The target was a PqqD family protein from unclassified Candidatus Omnitrophota.

Target sequence: MDNLSKVYKKSESIIEREIEGEMILIPMLSDTVDLEKGLFLTLNETAKEIWRRIDGKRKVLDIVEDLESIYEADKDDLMLDVVGLFEELIEREMVLEVGIERIETIYDGK

Starting nanobody (VHH), numbered sequentially along the chain: QVQLVETGGGLVQPGGSLRLSCTASGFTFGSYDMTWYRQAPGKQRELVAVISPYGFMENYTDSVRGRFTISRDNTKNMVYLQMNSLKPEDTAVYYCNVKGSDSWGQGTQVTVSS

All structures were predicted, and each effect came from comparing computed interface scores rather than from measurement.

The first trial introduced D33Y/N59K into CDR1 and CDR2 of the starting nanobody, which had no reliable placement on the target and thus no assignable contacts. Predicted binding was reduced. The variant could not be placed either, leaving the decline unexplained, and the starting design remained the parent sequence.

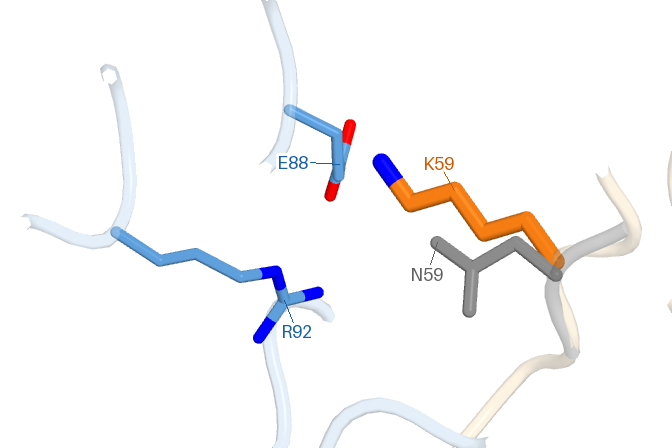
N59K near target Glu88 and Arg92, with the old binder laid onto the new pose, the old side chain gray, the new one orange and target residues blue. In every panel, a dashed line is a polar contact in that particular model; a bond that most other predictions lack is treated as absent in the text.

Trial 2 made S52A/N59I at CDR2 positions that likewise had no defined partners. Computed binding stayed about level, and the pair was not kept. Ala52 lay against target Glu88 and Ile59 against target Leu39 and Leu41, but this plausible hydrophobic contact brought no net gain.

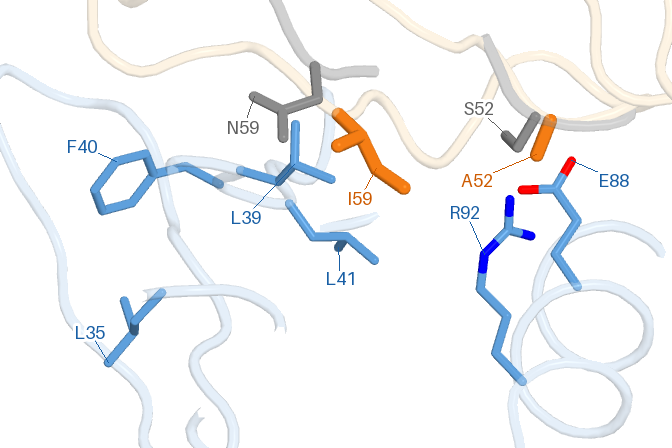
S52A/N59I with target Leu39, Leu41 and Glu88.

Trial 3 applied F56H/E58M to CDR2 of the same unplaced nanobody. Predicted binding was greatly improved, and this became the parent sequence. His56 and Met58 formed main-chain hydrogen bonds with the backbones of target Asn44 and Thr42, respectively. The histidine sat among the target's helical residues Ala47, Asp81, Leu85 and Glu88, hydrogen bonding to the Asp81 backbone, while the methionine covered Thr42 and Asn44. Removing a negative charge may have eased backbone pairing with this acidic target, although the trial did not separate the mutations.

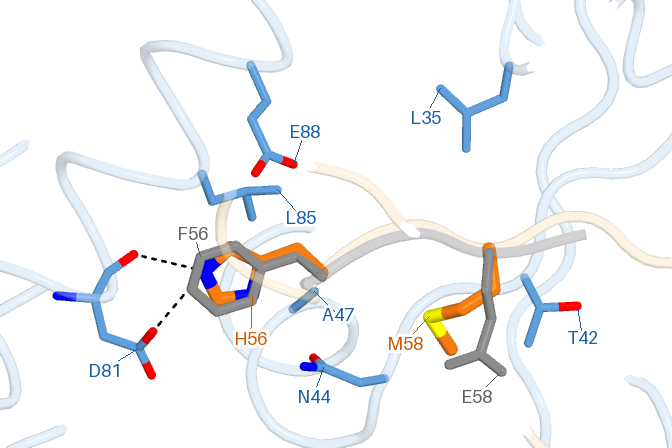
F56H/E58M with target Thr42, Asn44, Ala47, Asp81, Leu85 and Glu88.

In trial 4, P53A/H56F replaced a proline resting on target Glu88 and the histidine lodged between the target helices. The pair was predicted to strengthen binding and was carried forward. Ala53 only grazed Glu88. Phe56 gave up the hydrogen bond to target Asp81, but kept the backbone pairing and extended its packing to target Thr46 and Gly84. A larger, less polar ring probably filled this pocket better. Since the starting nanobody also had Phe56, the result suggested that E58M had driven the earlier gain.

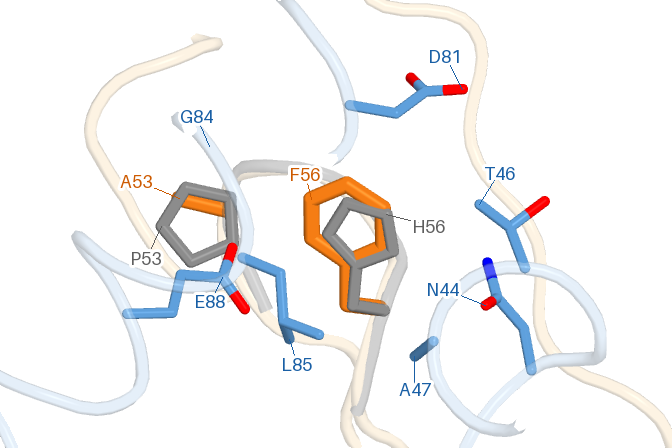
P53A/H56F with target Thr46, Ala47, Gly84, Leu85 and Glu88.

Trial 5, F56S/K99R, changed that ring and a CDR3 lysine that formed a salt bridge with target Asp34. Computed binding went down sharply. Ser56 held the backbone bond to target Asn44 but left the pocket empty, and Arg99 retained the salt bridge while approaching the positive charge of target Arg92. Lost packing and added repulsion could both have outweighed a new hydrogen bond from the binder's Ala53 backbone to target Glu88.

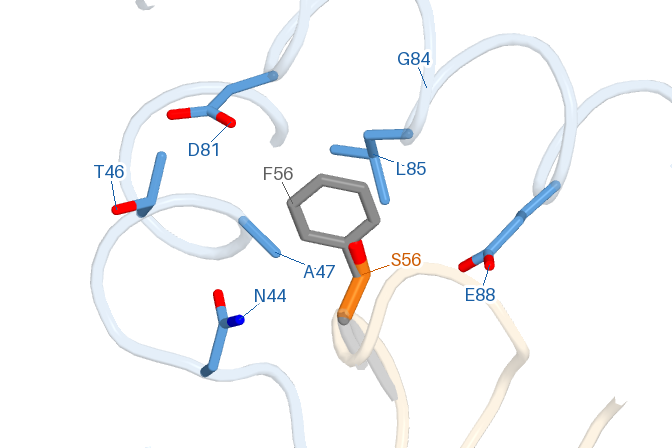
F56S with target Asn44, Ala47, Asp81 and Leu85.

Ser52, which hydrogen bonded to target Glu88, was mutated along with the pocket phenylalanine in trial 6, S52D/F56V. This variant was far inferior by the score. It had no dependable pose to inspect, but an aspartate beside Glu88 would be expected to repel it, and a short, branched valine probably could not reach as deeply as the ring.

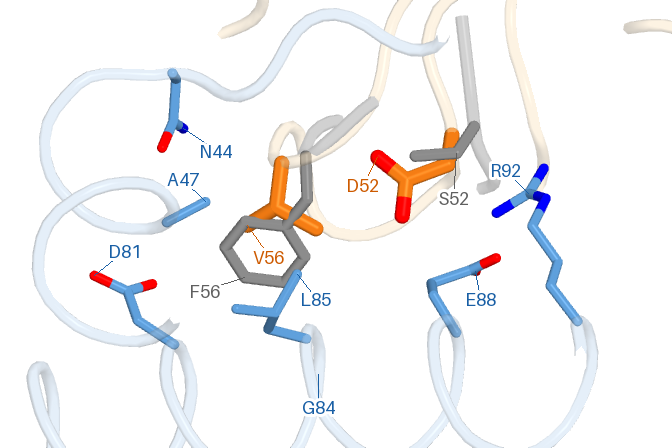
S52D/F56V with target Ala47, Leu85, Glu88 and Arg92.

Trial 7 introduced V50T/Y54D. Val50 had contacted the target's loop residues Leu35 and Glu36, while Tyr54 lay along target Gly84, Glu87 and Glu88, hydrogen bonding to Glu87 and, through its backbone, to Glu88. The mutations were predicted to destabilize the complex severely. Thr50 found no lasting partner, Asp54 only brushed Gly84, and the binder's Asp33, Leu47 and Ser52 lost their links to target Arg92, Glu36 and Glu88, respectively. A carboxylate facing the acidic helix was a likely liability, as was a polar group beside Leu35.

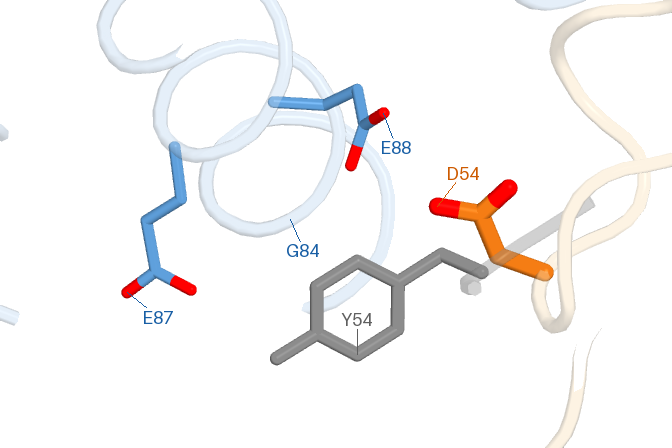
Y54D with target Gly84, Glu87 and Glu88.

In trial 8, S52R/F56M again replaced the serine bonded to target Glu88 and the ring between the helices. Predicted binding fell steeply. Arg52 formed a salt bridge with Glu88 but came close to target Arg92, and Met56 touched target Asn44, Ala47 and Asp81 without reaching Gly84 or Leu85. The nanobody shifted, gaining some packing through its Met57 and Tyr60 but losing contacts from Asp33, Leu47 and Val50. Arginine may have been too long for the serine's place, and flexible methionine a poor substitute for a flat ring.

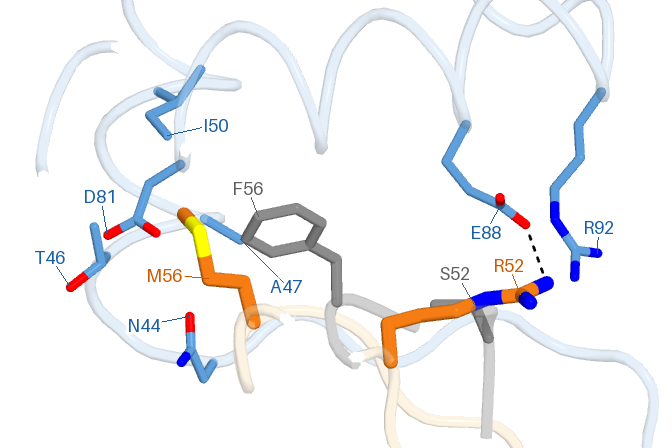
S52R/F56M with target Asn44, Ala47, Asp81, Glu88 and Arg92.

Trial 9, F56W/M58Q, altered the pocket ring and the methionine lying over target Thr42 and Asn44. The pair was predicted to weaken binding greatly. Both positions kept their backbone pairing, and Trp56 reached most of the same pocket residues, but Gln58 no longer packed against Thr42. The binder's Asn59 gained contact with target Phe40 as Val50 parted from target Leu35 and Glu36. The bulkier ring or the more polar residue at 58 may have disturbed the fit, though the contacts only partly explained so large a drop.

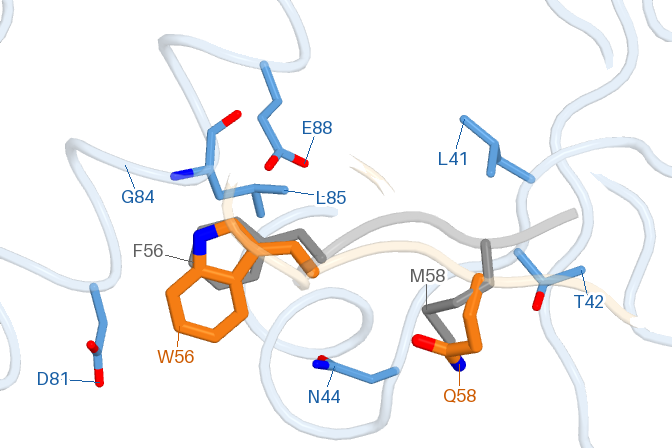
F56W/M58Q with target Thr42, Asn44, Asp81 and Leu85.

Trial 10 made Y54G/F56Y, removing the side chain that lay against target Gly84, Glu87 and Glu88 and adding a hydroxyl to the pocket ring. Predicted binding was essentially unchanged, so the parent sequence stayed. Gly54 preserved the backbone bond to Glu88, and Tyr56 occupied the pocket while hydrogen bonding to the side chain and backbone of target Asp81. Either the ring at 54 contributed little or the new bonds made up for its loss.

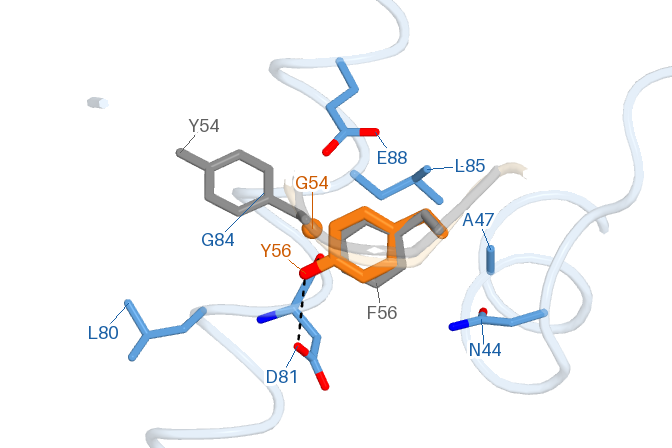
Y54G/F56Y with target Asp81, Gly84, Leu85 and Glu88.

In trial 11, Y54K/M57I changed the same helix-facing tyrosine and a methionine that touched target Leu35, Leu43, Glu88, Leu89, Arg92 and Met94. Computed binding went up, and the variant became the parent sequence. Lys54 formed a salt bridge with target Glu87 while keeping the Gly84 contact and the backbone bond to Glu88. Ile57 settled against a smaller, wholly hydrophobic group, target Leu35, Leu41 and Leu43, and Phe56 lost touch with Glu88. Better charge matching could have helped, as could a β-branched residue suited to an extended backbone, but neither mutation was tested alone.

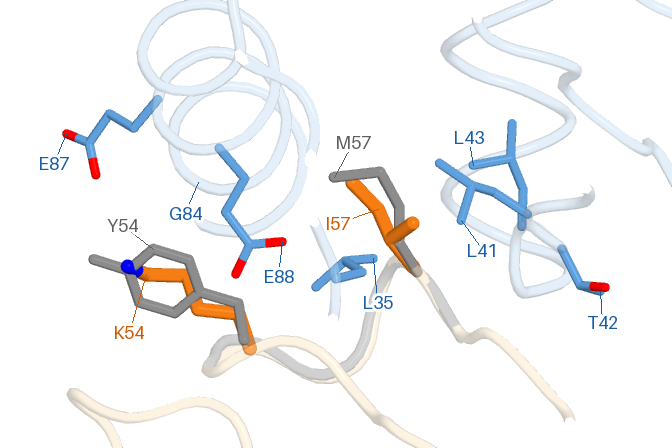
Y54K/M57I with target Leu35, Leu41, Leu43, Gly84 and Glu87.

Trial 12, V50N/F56S, put polar residues in place of the valine against target Leu35 and Glu36 and the ring against target Ala47, Asp81, Gly84 and Leu85. Predicted binding was much reduced. Asn50 made only glancing contact with target Lys37, Ser56 retained just its backbone bond, and the binder's Leu47, Ile57 and Asn59 lost contacts with the Leu35 and Glu36 loop. As in trial 5, backbone pairing seemed insufficient without a filled pocket.

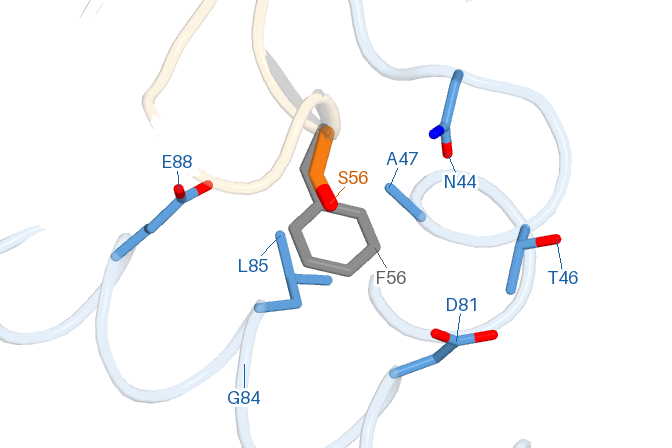
F56S with target Asn44, Ala47, Gly84 and Leu85.

Trial 13 introduced A53G/I57K, where alanine had lightly touched target Glu88 and isoleucine had sat among the target leucines. By the score, the result was far inferior to the parent sequence. No trustworthy pose emerged. Burying a charge among leucines would probably be costly, and glycine may also have loosened CDR2.

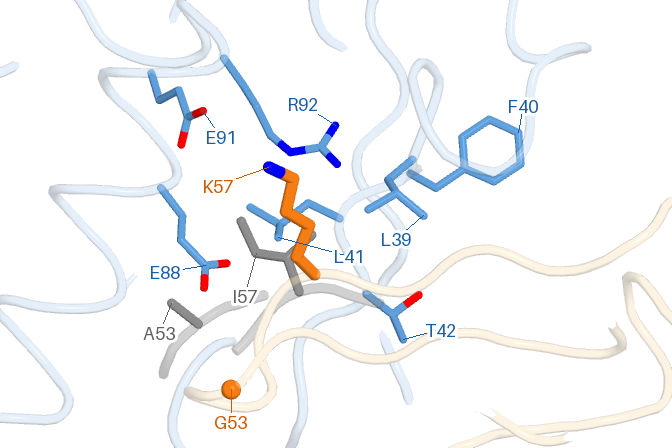
A53G/I57K with target Leu39, Leu41, Glu88 and Arg92.

In trial 14, T35V/G55L replaced a CDR1 threonine that skimmed target Glu36 and a CDR2 glycine whose backbone hydrogen bonded to target Asn44. Computed binding dropped heavily, and the nanobody could no longer be placed with confidence. Position 55 may have required glycine's small size or its unusual backbone angles, although a contribution from T35V could not be excluded.

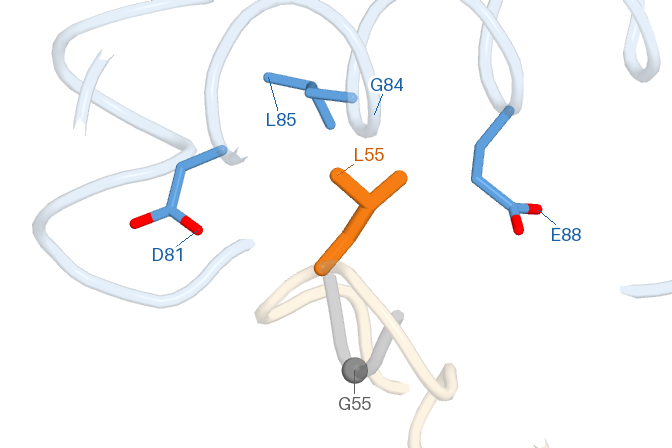
G55L with target Asp81, Gly84, Leu85 and Glu88.

Trial 15, D33N/F56M, neutralized the CDR1 aspartate paired with target Arg92 and exchanged the pocket ring for a flexible chain. These mutations were predicted to destabilize the complex substantially. Asn33 had no persistent contact. Met56 reached target Asn44, Ala47, Asp81 and Leu85 but missed Gly84, and the binder's Asn59 lost its bond to the target Leu35 backbone. The missing salt bridge and a less complete fit in the pocket were both plausible causes.

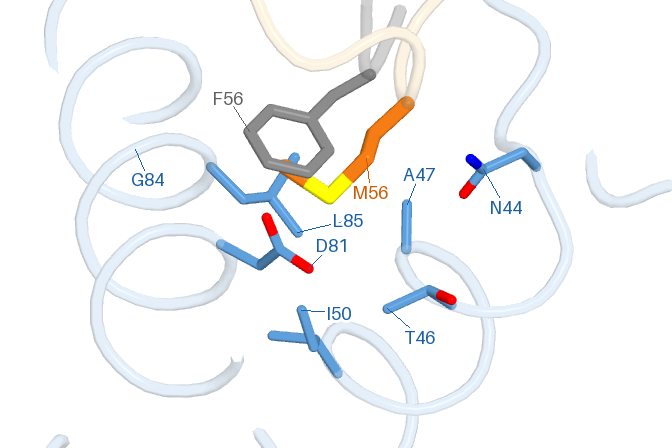
F56M with target Asn44, Ala47, Asp81, Gly84 and Leu85.

Trial 16 made S52R/K54R at the serine bonded to target Glu88 and the lysine paired with target Glu87. A large loss of predicted binding followed. Neither arginine formed a salt bridge: Arg52 sat near the like charge of target Arg92, and Arg54 scarcely reached target Leu80. The nanobody shifted and lost the same Asp33, Leu47 and Val50 contacts as in trial 8, which pointed to the shared S52R as a likely cause.

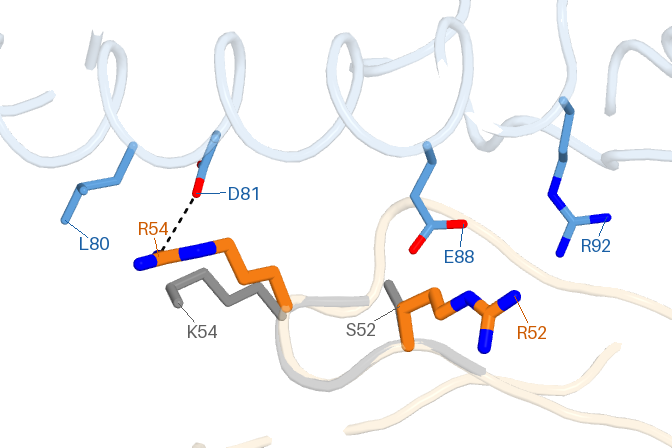
S52R/K54R with target Leu80, Asp81, Glu88 and Arg92, the old binder laid onto the new pose.

In trial 17, S31R/A53P changed a CDR1 serine with no regular target partner and the alanine at the edge of target Glu88. Computed binding hardly moved, and the parent sequence was retained. Arg31 made no stable contact, while Pro53 rested against Glu88 again. Position 53 appeared to accept either residue, suggesting that H56F had mattered more than P53A in trial 4.

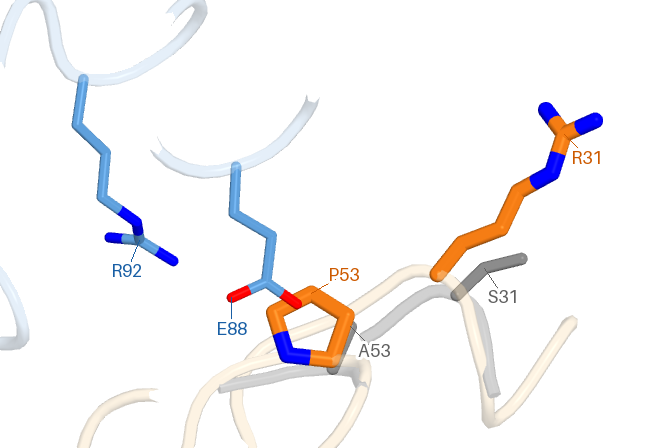
S31R/A53P with target Glu88 and Arg92.

Trial 18, V50I/K99T, involved residues facing the same target loop, the valine against Leu35 and Glu36 and the lysine paired with Asp34. The combination was predicted to weaken binding. Neither new side chain held a consistent contact, and the binder's Leu47, Ile57 and Asn59 also lost their hold on that loop. The salt bridge may have kept the loop in place, or isoleucine may have been too bulky there.

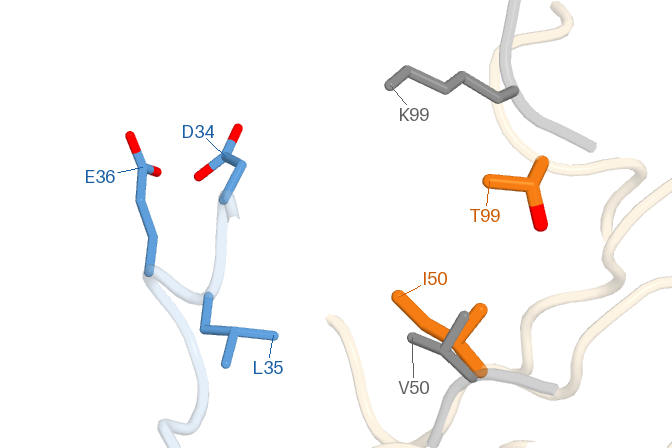
V50I/K99T with target Asp34, Leu35 and Glu36.

Trial 19 introduced V50A/G55I, shortening the valine beside target Leu35 and Glu36 and adding a branched side chain to the glycine bonded to target Asn44. Predicted binding was strongly reduced. Without a reliable pose the cause remained uncertain, but the resemblance to trial 14 suggested that position 55 had no room for bulk, and alanine may also have weakened the loop packing.

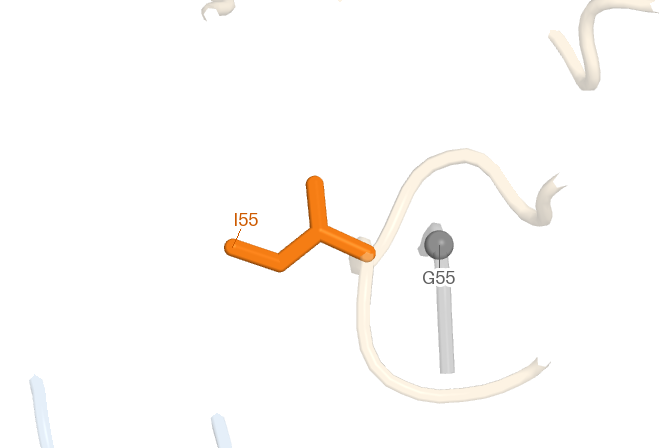
G55I, with no target residue near enough to be drawn.

The best design was the parent sequence established in trial 11. It carried P53A/Y54K/M57I/E58M, had a confidently predicted interface and was far superior to the starting nanobody by the score.

Final sequence: QVQLVETGGGLVQPGGSLRLSCTASGFTFGSYDMTWYRQAPGKQRELVAVISAKGFIMNYTDSVRGRFTISRDNTKNMVYLQMNSLKPEDTAVYYCNVKGSDSWGQGTQVTVSS

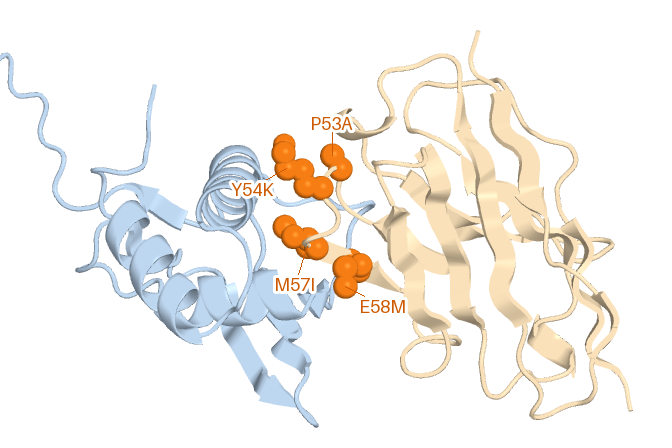
The final complex, with the target pale blue, the binder pale orange and side chains that differ from the start as orange spheres.

Overall, the predictions favored a binder whose CDR2 paired its backbone with target Thr42 and Asn44 through positions 58 and 56. Position 56 was best served by a medium-sized aromatic ring against target Ala47, Asp81, Gly84 and Leu85: phenylalanine, with tyrosine and histidine apparently tolerated. Around it, the favored residues were glycine at 55, hydrophobic isoleucine at 57 against the target leucines, and uncharged methionine at 58. Along the target's acidic helix, a small Ser52 bonded to Glu88 and a positive Lys54 paired with Glu87.

Beyond this core, the favored design kept salt bridges from Asp33 to target Arg92 and from Lys99 to target Asp34. Its Val50 and Asn59, with framework Tyr37 and Leu47, held the target loop at Leu35 and Glu36, and framework Arg65 contacted target Phe40.

The predictions disfavored variants with a small, flexible or oversized side chain at 56, bulk at 55, a charge at 52 or 57, an acid at 54, glutamate or glutamine at 58, a replacement for Val50, or a lost flanking salt bridge. Because every trial changed two residues, these preferences for single positions remained inferences.